Q: The target is the transcriptional regulator FixK from Chryseobacterium, and the sequence used may be one domain of it: MIIEEALVSFGAEIKEYKAGEIIFREGEFSTFYYQIKEGQIKLNNYTEDGKEFIQNIFSNGHSFGESLLFVDRPYPMNATAIKDSYILRLPKSNFFKSDQGKPGSLPECLSVYGRKNVL
The starting binder is an antibody Fv, with residues counted sequentially along each chain: VH: QVQLVQSGAEVKKPGASVKVSCKASGYTFTDYYINWVRQAPGQGLEWMGNIDAYDAKTNYNEKFKNRVTMTRDTSTSTVYMELSSLRSEDTAVYYCARMEGQYLDYWGQGTLVTVSS VL: DIVMTQSPDSLAVSLGERATINCKSSQSLLFKLLGKLYLTWYQQKPGQPPKLLIYWGSKRASGVPDRFSGSGSGTDFTLTISSLQAEDVAVYYCQNTVQRPYTFGGGTKVEIK

Predicted structure:
């Protein structure tokens, strides 16, 4: 979603998640912007009897859970790695650090530049 | 304004354990990994491992994996490193350091741990 | 493990002269996923913790004088002090952070000749 060079310039780093590891859990509040560098992530829930419901699957270049950065509401689902994945994560505070209504902030980059291939 | 303040020096006997604290201030504690690096007297630097302050996940240098435990307390913005089964060669200054962009940008003052009989 | 080899072990340089410190890694420090060189230089003075000097191979940390520069690629890296000052007497360390364990070089002690 956001150009990776911009994310890194604001302090994003890669975190590795093994297949089956949870990135964030239902009920947690957002603390990072997440974008897939390499791998595959599912958004899922479980019923009380343990049955899985998969709401979305995302791969390279996609962000996930980012809409929750703009609202004070908890994640409505888990994010789980389907396979070994390398995820760019950027602290929420750094994501909004330049957001003072000025051009070039990361929130504006998300809205204006949309999805772009890695340059 | 970023500060990492460590607990005081310790003297231990072989076979004991030590737990060093590292209190962070001046930034959002849960945004960064904290790394532990030690330095034996007159020697170089040795990376021991790190902990993600957000989810408490750890990565240990295999050399220490069975003897080191790193934990954190978000309510006090504090990281702990515990080293068990101490030997005389564990005598060193132990540093905590914050990791930004895959480099250690702020360091604690160091904690001398002396292991002697 | 990536082995980091620094040379020389010690270096004596006259005030105002150039000091050159080399660091060699057993594997490339290019983090291909982001295209960054994960090589960092630290300065350590006696009785003090290490201090960040240079990150990503060549970027100066805030407050570091421009007489310090880092260069290199792949496995061969250089820290240069273009005009040595008295306050630059220290031990200098390189570090790998491309893969764990995040190993350091053995250090280079810089002294005034």
């Amino acid at each position: 979603m956001i150009i990776e060079e911009a994310l890194v310039s604001f302090g994003a780093e890669i975190k590795e998640y093994k297949a089956g590891e949870i990135i964030f859990r239902e009920g947690e509040f957002s603390t990072f912007y997440y974008q897939i560098k390499e791998g595959q992530i599912k958004l899922n829930n479980y019923t009380e009897d343990g049955k899985e419901f998969i709401q979305n699957i995302f791969s390279n270049g996609h962000s996930f859970g980012e809409s929750l950065l703009f609202v004070d509401r908890p994640y409505p689902m888990n994010a789980t790695a389907i396979k070994d994945s390398y995820i760019l994560r950027l602290p929420k505070s750094n994501f909004f650090k330049s957001d003072q209504g000025k051009p070039g902030s990361l929130p504006e980059c998300l809205s204006v530049y949309g999805r772009k291939n890695v340059l | 304004q970023v500060q990492l303040v460590q607990s005081g020096a310790e003297v231990k006997k072989p076979g004991a354990s030590v737990k060093v604290s590292c209190k962070a201030s001046g930034y959002t504690f849960t945004d960064y990994y904290i790394n532990w690096v030690r330095q034996a007297p007159g020697q170089g630097l040795e990376w021991m491992g790190n902990i993600d302050a957000y989810d408490a996940k750890t990565n240990y240098n295999e050399k220490f994996k069975n003897r080191v435990t790193m934990t954190r307390d978000t309510s006090t913005s504090t990281v702990y490193m515990e080293l068990s089964s101490l030997r005389s060669e564990d005598t060193a200054v132990y540093y905590c350091a914050r990791m930004e962009g895959q480099y250690l940008d702020y360091w604690g003052q160091g904690t001398l741990v002396t292991v002697s009989s | 493990d990536i082995v980091m080899t620094q040379s020389p072990d010690s270096l004596a340089v006259s005030l105002g002269e150039r000091a050159t410190i080399n660091c060699k890694s057993s594997q490339s420090l290019l983090f291909k996923l982001l295209g960054k060189l994960y090589l960092t230089w630290y300065q350590q003075k006696p009785g003090q913790p290490p201090k960040l000097l240079i990150y990503w191979g060549s970027k100066r940390a805030s407050g570091v004088p421009d007489r310090f520069s880092g260069s290199g690629s792949g496995t061969d890296f250089t820290l240069t002090i273009s005009s040595l000052q008295a306050e630059d007497v220290a031990v200098y360390y390189c570090q790998n952070t491309v893969q764990r364990p995040y190993t350091f070089g053995g250090g280079t002690k810089v002294e005034i000749k």
Structures and binding outcomes alike are computed by a model, not measured. The first step is light-chain L34M, in CDR-L1. What does Leu34 do, and what happens with Met?

A: Light-chain Leu34 packs against target Val8, Ile14 and Leu88, a greasy patch. With Met there, predicted binding is strongly reduced, and the current lead stays as it is. The model no longer settles on a definite docked arrangement, so there are no new contacts to read. Met is also hydrophobic, so loss of greasy character does not explain the result, and the contacts offer no clear reason.

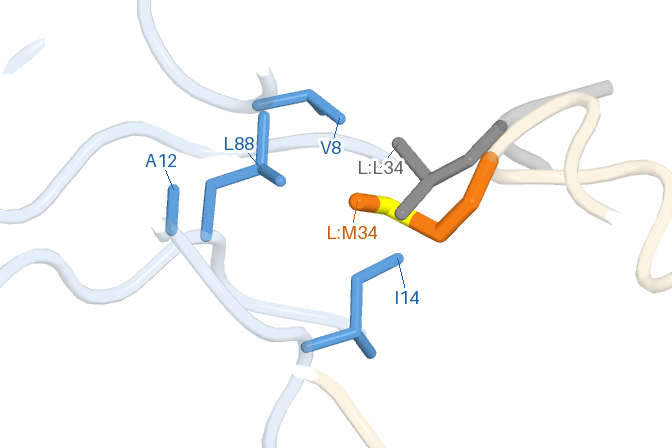
Light-chain L34M with target Val8, Ala12, Ile14 and Leu88; the old side chain is gray, the new one orange and the target's residues blue. These views use one predicted model apiece and draw its polar contacts as dashes; only those that persist from model to model count as bonds in the text.

Q: The next step pairs heavy-chain T28P, in CDR-H1, with light-chain L33K, in CDR-L1. What are the two original residues doing?

A: Heavy-chain Thr28 has no lasting contact with the target. Light-chain Leu33 does more: its backbone hydrogen-bonds to target Lys37, and its side chain packs on Lys37 and Tyr86. The pair is a much poorer predicted binder, with no reliable placement on the target. Lys33 would bring a positive charge close to Lys37, which may contribute, but the two edits are not separated.

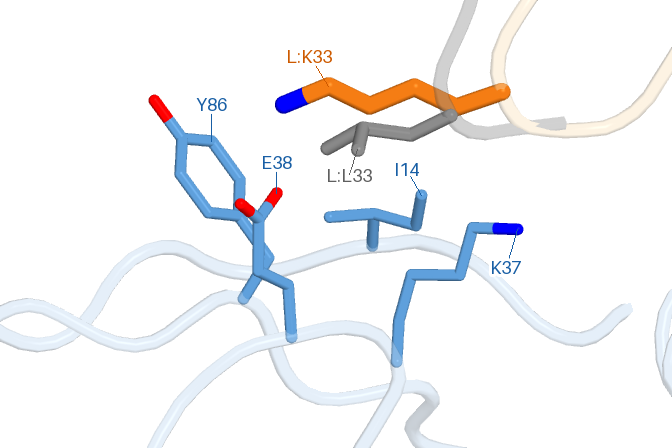
Light-chain L33K with target Ile14, Lys37, Glu38 and Tyr86.

Q: From the same starting design, take heavy-chain T30I in CDR-H1 together with light-chain F31N in CDR-L1. What does each replace?

A: Heavy-chain Thr30 only grazes target Phe32, while light-chain Phe31 packs its ring on target Ile14. Computed binding goes down, plainly though not as sharply as in the two steps before, and the docked position again becomes uncertain. A likely contributor is Asn31, a polar side chain offered to a hydrophobic Ile14. The share owed to Ile30 is unknown.

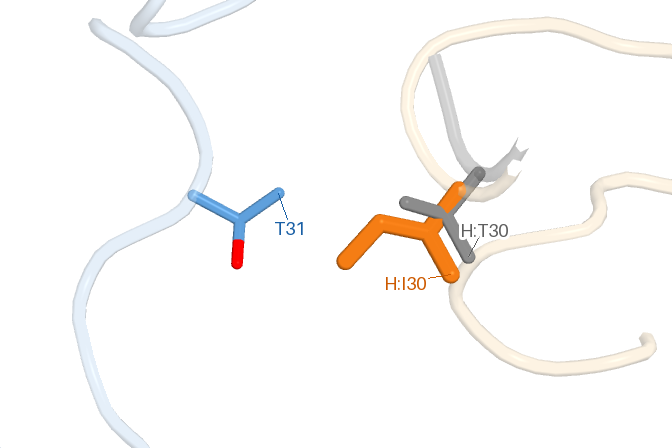
Heavy-chain T30I beside target Thr31.

Q: Now heavy-chain M99R, in CDR-H3, with light-chain G35N, in CDR-L1. Do the original residues touch the target?

A: Neither heavy-chain Met99 nor light-chain Gly35 holds a steady contact. Together the edits are predicted to improve binding, and both carry forward in the current lead. Heavy-chain Arg99 forms a salt bridge with target Glu13, opposite charges meeting where Met offered none. Asn35 still touches nothing steadily, but neighboring light-chain Lys36 gains a salt bridge with target Glu5. Arg99 has the clearer link to the gain, though the edits were not tested apart.

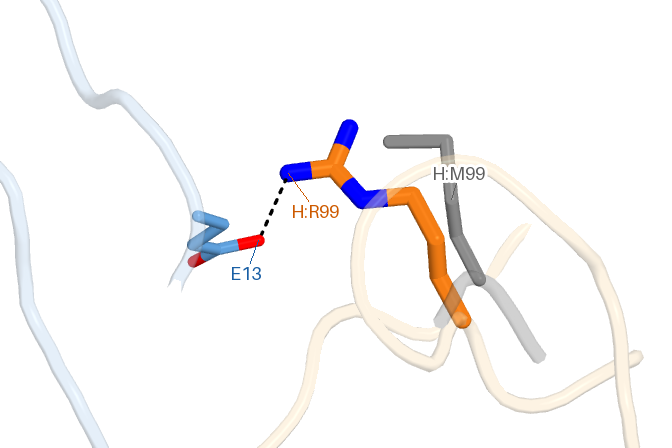
Heavy-chain M99R with target Glu13.

Q: With that as the current lead, consider a double edit in CDR-L1: light-chain L33Y/L34F. What is at stake?

A: Leu33 holds Lys37 through its backbone and packs on target Glu38 and Tyr86; Leu34 covers Val8, Ile14 and Leu88. Predicted binding is essentially unchanged, so the edits are not kept. Tyr33 keeps the backbone bond, packs on Ile14, Lys37, Glu38 and Tyr86, and adds a hydrogen bond to Glu38. Phe34 covers the same three residues as Leu34. Meanwhile Lys36 loses its salt bridge with Glu5, which may offset the added contacts.

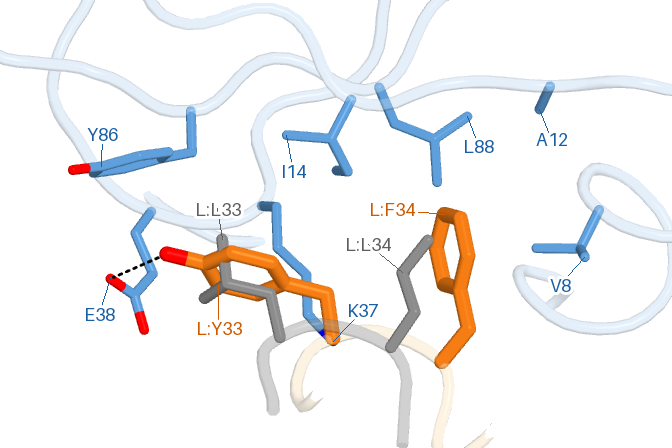
Light-chain L33Y/L34F with target Val8, Ala12, Ile14, Lys37, Glu38, Tyr86 and Leu88.

Q: The next step joins heavy-chain Y33F, in CDR-H1, to light-chain F31M, in CDR-L1. What do those aromatic residues contact?

A: Heavy-chain Tyr33 packs on target Glu13, and light-chain Phe31 packs on Ile14. The double edit brings a large predicted loss, and no dependable pose remains. Phe33 lacks Tyr's hydroxyl and Met31 lacks an aromatic ring, but the result cannot say which change matters more. The current lead is untouched.

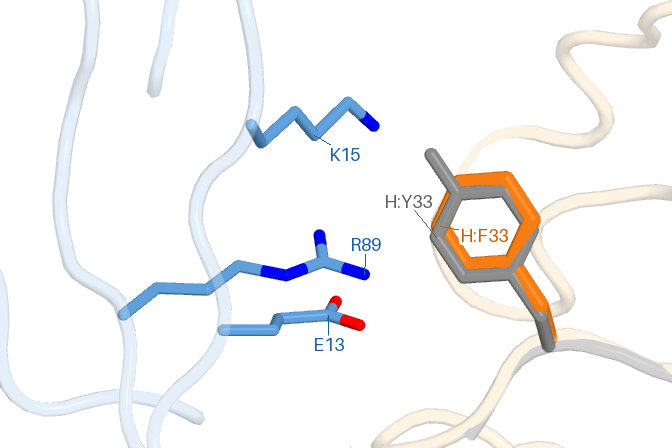
Heavy-chain Y33F, laid onto the earlier design's pose, with target Glu13, Lys15 and Arg89.

Q: Take a single edit in CDR-H3, heavy-chain E100L. What is Glu100 near?

A: Glu100 has only light contact with target Phe10, Gly11 and Asn94, and no salt bridge. Leu is a better predicted binder, so E100L joins the current lead. The new contacts are still slight, now with Gly11 and Asn94 alone, so added packing does not account for the gain. Removing a negative charge that has no partner on the target is a plausible reason.

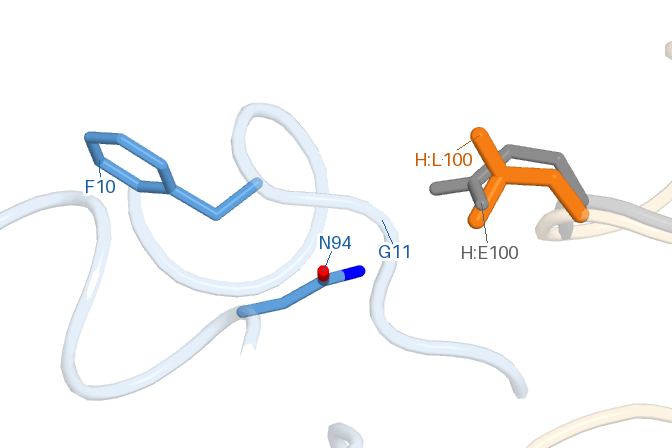
Heavy-chain E100L with target Phe10, Gly11 and Asn94.

Q: What about returning a negative charge there, with heavy-chain L100D, alongside light-chain F31L?

A: Heavy-chain Leu100 lightly touches Gly11 and Asn94, and light-chain Phe31 packs on Ile14. This pair is predicted to impair binding severely, and the model finds no convincing docked arrangement. An unpaired charge at position 100 may hurt, but Glu was tolerated there earlier, so it need not explain the whole loss. Leu31 also gives up the aromatic ring, and the two effects remain tangled.

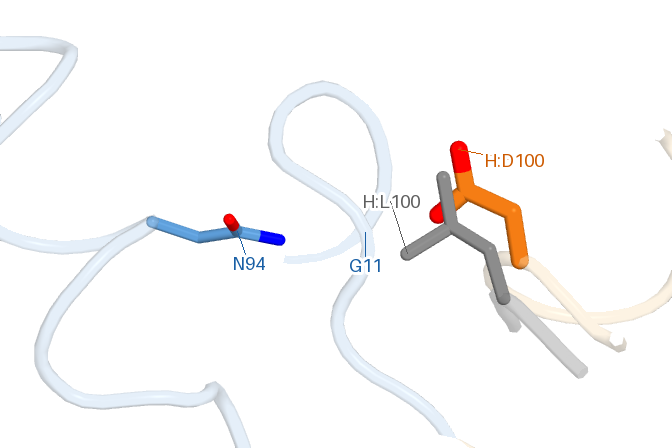
Heavy-chain L100D with target Gly11 and Asn94.

Q: Next door in CDR-H3, the following step is heavy-chain G101F. What does Gly101 contribute?

A: Gly101 lies close to target Gly11, Ala12 and Glu13, with only faint contact. Phe lowers predicted binding, and the current lead keeps Gly. The large ring makes only light contact itself, with Val8, Gly11 and Ala12, and no longer reaches Glu13. Its bulk probably fits poorly in this close space.

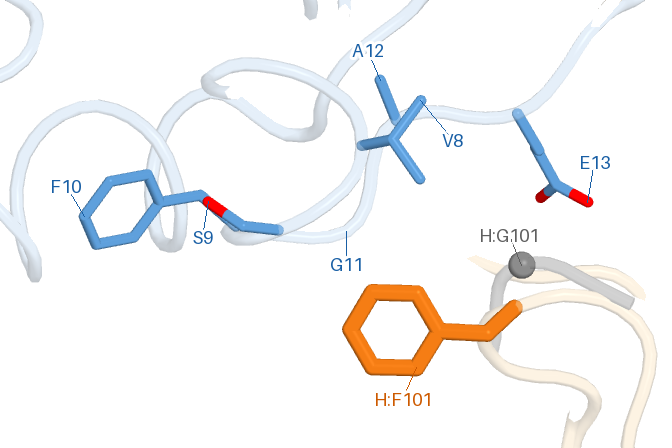
Heavy-chain G101F with target Val8, Ser9, Phe10, Gly11, Ala12 and Glu13.

Q: Then try a smaller side chain than Phe at the same place: heavy-chain G101P.

A: The starting point is the same Gly101, barely meeting Gly11, Ala12 and Glu13. Pro is also a poorer predicted binder. Here the contacts look better than the outcome, because Pro101 packs on all three of those target residues. More contact is evidently not enough; Pro is bulkier and more rigid than Gly, and either property could carry a cost.

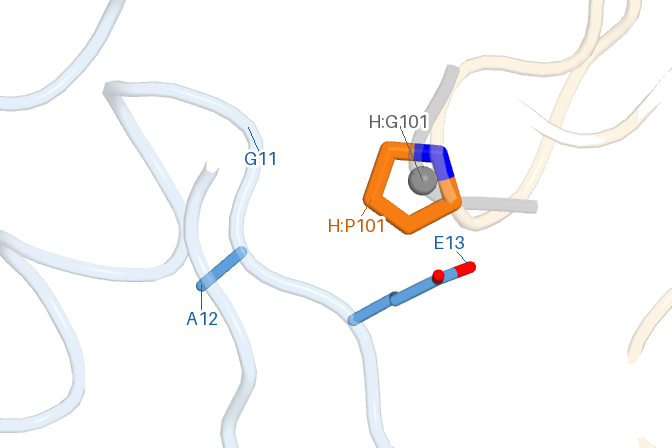
Heavy-chain G101P with target Gly11, Ala12 and Glu13.

Q: Moving to CDR-H1, consider heavy-chain D31Y. What does Asp31 hold?

A: Asp31 packs on target Pro91 and hydrogen-bonds to Ser93. With Tyr, computed binding goes neither up nor down appreciably, so Asp stays. Tyr31 packs on Thr31, Pro91 and Ser93 but lacks the hydrogen bond. Wider packing seems to make up for the lost polar contact without surpassing it.

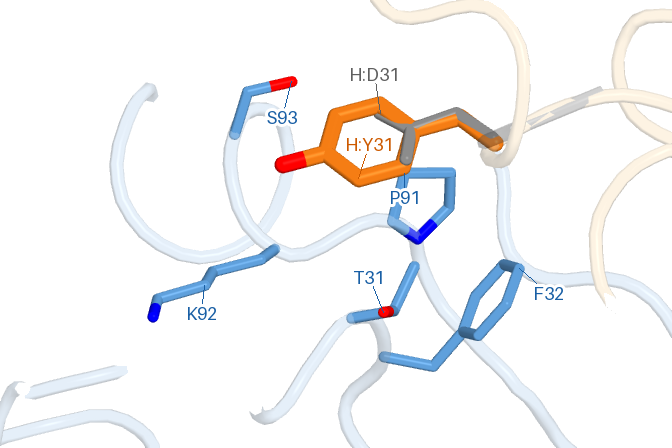
Heavy-chain D31Y with target Thr31, Phe32, Pro91, Lys92 and Ser93.

Q: Light-chain Phe31 now gets a single edit, F31Y. Does the added hydroxyl matter?

A: Phe31 packs on target Ile14, and Tyr31 does the same. Predicted binding is about level, and the current lead keeps Phe. The shared aromatic ring likely preserves the contact, while the hydroxyl finds no recorded partner on the target.

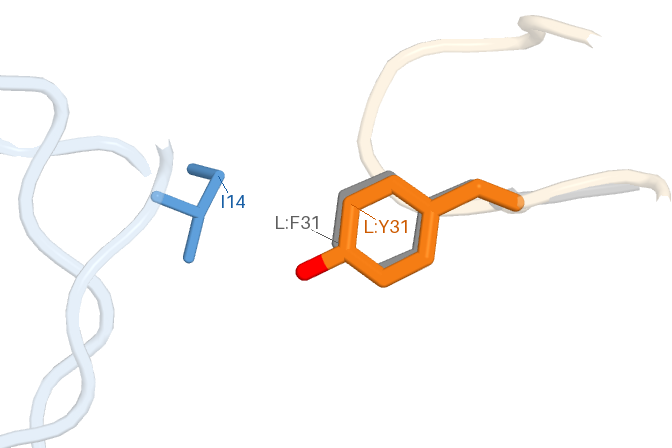
Light-chain F31Y with target Ile14.

Q: The next step combines heavy-chain D55E, in CDR-H2, with light-chain F31V. Glu keeps the charge of Asp; what does the pair do?

A: Heavy-chain Asp55 forms a salt bridge with target Lys15, and light-chain Phe31 packs on Ile14. Together the edits produce a steep predicted loss, with no trustworthy pose. Glu55 is longer than Asp, and Val31 is smaller than Phe and not aromatic. Either change could disturb its contact, and nothing here isolates the cause.

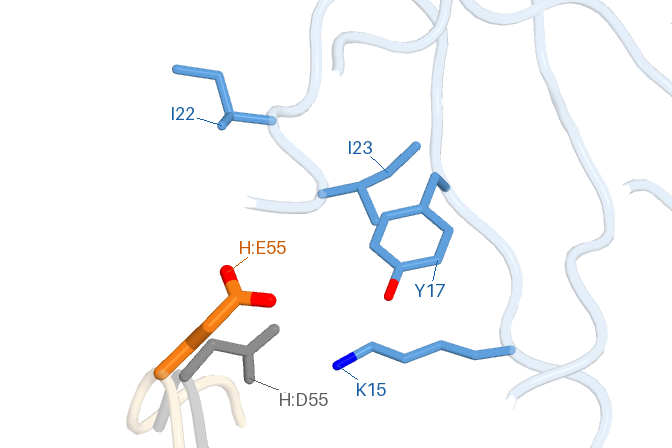
Heavy-chain D55E, laid onto the earlier design's pose, with target Lys15, Tyr17, Ile22 and Ile23.

Q: Back to heavy-chain position 31, this time D31R, paired with light-chain L33M. What could change?

A: Asp31 packs on Pro91 and hydrogen-bonds to Ser93. Leu33 bonds to Lys37 through its backbone and packs on Lys37, Glu38 and Tyr86. The pair is a far poorer predicted binder, and its docking is left unresolved. Arg31 reverses the charge next to a stretch that includes target Lys92, a possible source of repulsion. How much Met33 adds is unknown, and the current lead remains.

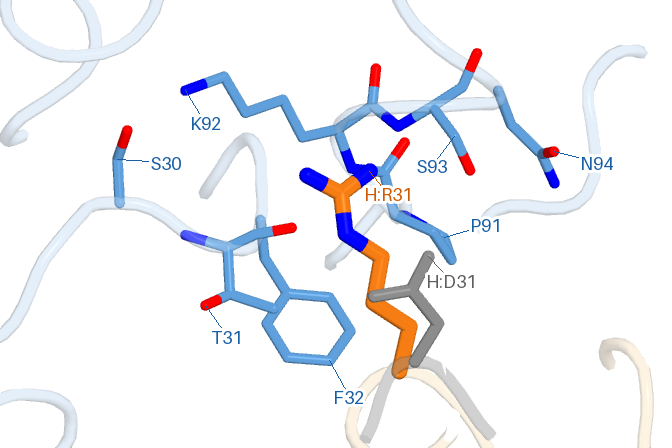
Heavy-chain D31R, laid onto the earlier design's pose, with target Ser30, Thr31, Phe32, Pro91, Lys92, Ser93 and Asn94.

Q: Now one edit alone in CDR-H2, heavy-chain D52N. Asn is nearly the same size as Asp, so what is being tested?

A: The charge is. Asp52 makes salt bridges with both Lys15 and Arg89 of the target. Asn sharply reduces predicted binding, and the model loses its firm pose. Because this edit stands alone and barely changes size, the loss of negative charge facing two positive residues is the likely reason.

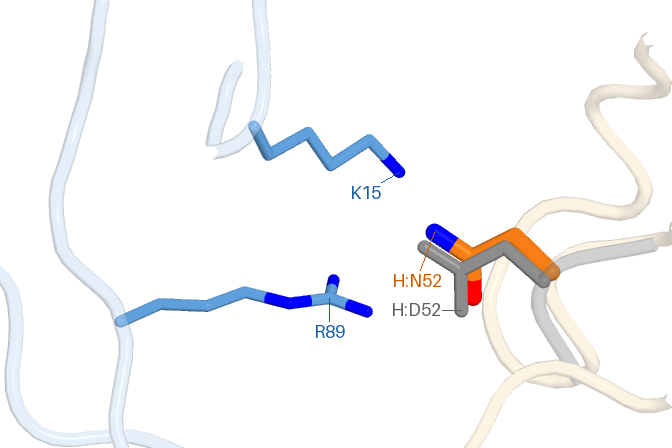
Heavy-chain D52N, laid onto the earlier design's pose, with target Lys15 and Arg89.

Q: The next step is heavy-chain D31E/G101A, in CDR-H1 and CDR-H3. What do the two residues start from?

A: Asp31 packs on Pro91 and hydrogen-bonds to Ser93, while Gly101 lightly touches Gly11, Ala12 and Glu13. The double edit gives a large predicted gain and becomes the current lead. The Glu31 side chain keeps the Ser93 hydrogen bond, adds bonds to the backbone of Lys92 and Ser93, and packs on Pro91 and Ser93. Ala101 packs on Gly11, and its backbone bonds to Glu13, as does that of heavy-chain Gln102. Tyr33 loses its packing on Glu13. Glu's longer reach and Ala's small size may both help, but their shares are unknown.

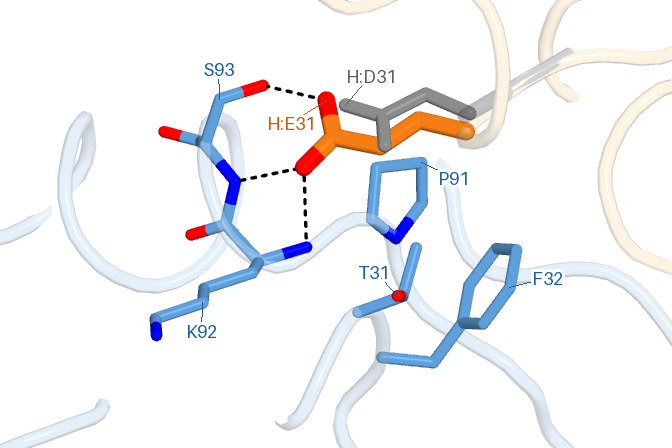
Heavy-chain D31E with target Thr31, Phe32, Pro91, Lys92 and Ser93.

Q: Which design is best overall, and what does it carry?

A: This last one, a far better predicted binder than the start. It carries heavy-chain D31E/M99R/E100L/G101A and light-chain G35N: VH: QVQLVQSGAEVKKPGASVKVSCKASGYTFTEYYINWVRQAPGQGLEWMGNIDAYDAKTNYNEKFKNRVTMTRDTSTSTVYMELSSLRSEDTAVYYCARRLAQYLDYWGQGTLVTVSS VL: DIVMTQSPDSLAVSLGERATINCKSSQSLLFKLLNKLYLTWYQQKPGQPPKLLIYWGSKRASGVPDRFSGSGSGTDFTLTISSLQAEDVAVYYCQNTVQRPYTFGGGTKVEIK

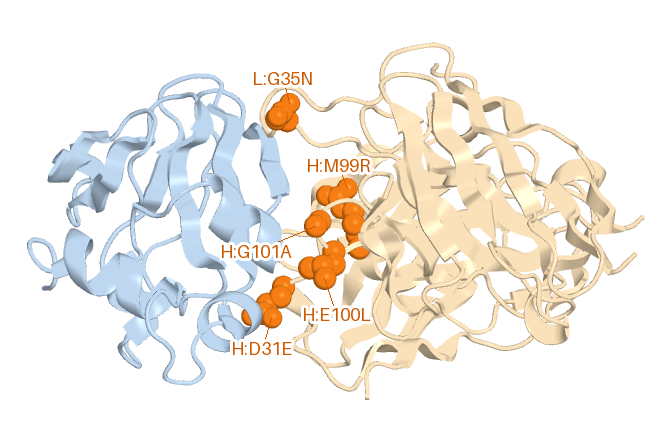
The whole final complex, with the target pale blue, the binder pale orange and the side chains that differ from the start as orange spheres.

Q: So what does this target want from a binder?

A: The predictions favor matching its charges. Target Lys15 and Arg89 call for acids at heavy-chain 52 and 55; losing the charge at 52 is costly by itself, while the warning against Glu at 55 comes only from a paired edit. Heavy-chain Lys57 and Arg99 answer target Glu21 and Glu13.

Around Pro91 to Ser93, heavy-chain position 31 suits a side chain that packs and hydrogen-bonds. Glu is in the best design, Asp and Tyr are about equal, and Arg is doubtful. In CDR-H3, position 100 favors uncharged Leu over Glu, and position 101 favors a small residue: Phe and Pro both lose, while Ala sits in the best design.

The light chain should cover Val8, Ile14, Leu88 and Tyr86 with hydrophobic side chains. Position 31 accepts Phe or Tyr; every non-aromatic choice tried there loses, though always beside another edit. Leu serves well at 33 and 34, and Tyr33 with Phe34 holds level. Met at 34 is a clear loss, a caution that hydrophobic residues are not interchangeable. Heavy-chain Tyr54, which packs on Thr31 and Phe32 and bonds to Glu28, and light-chain Trp56, which packs on Val8, are never varied, so keeping them is the cautious choice.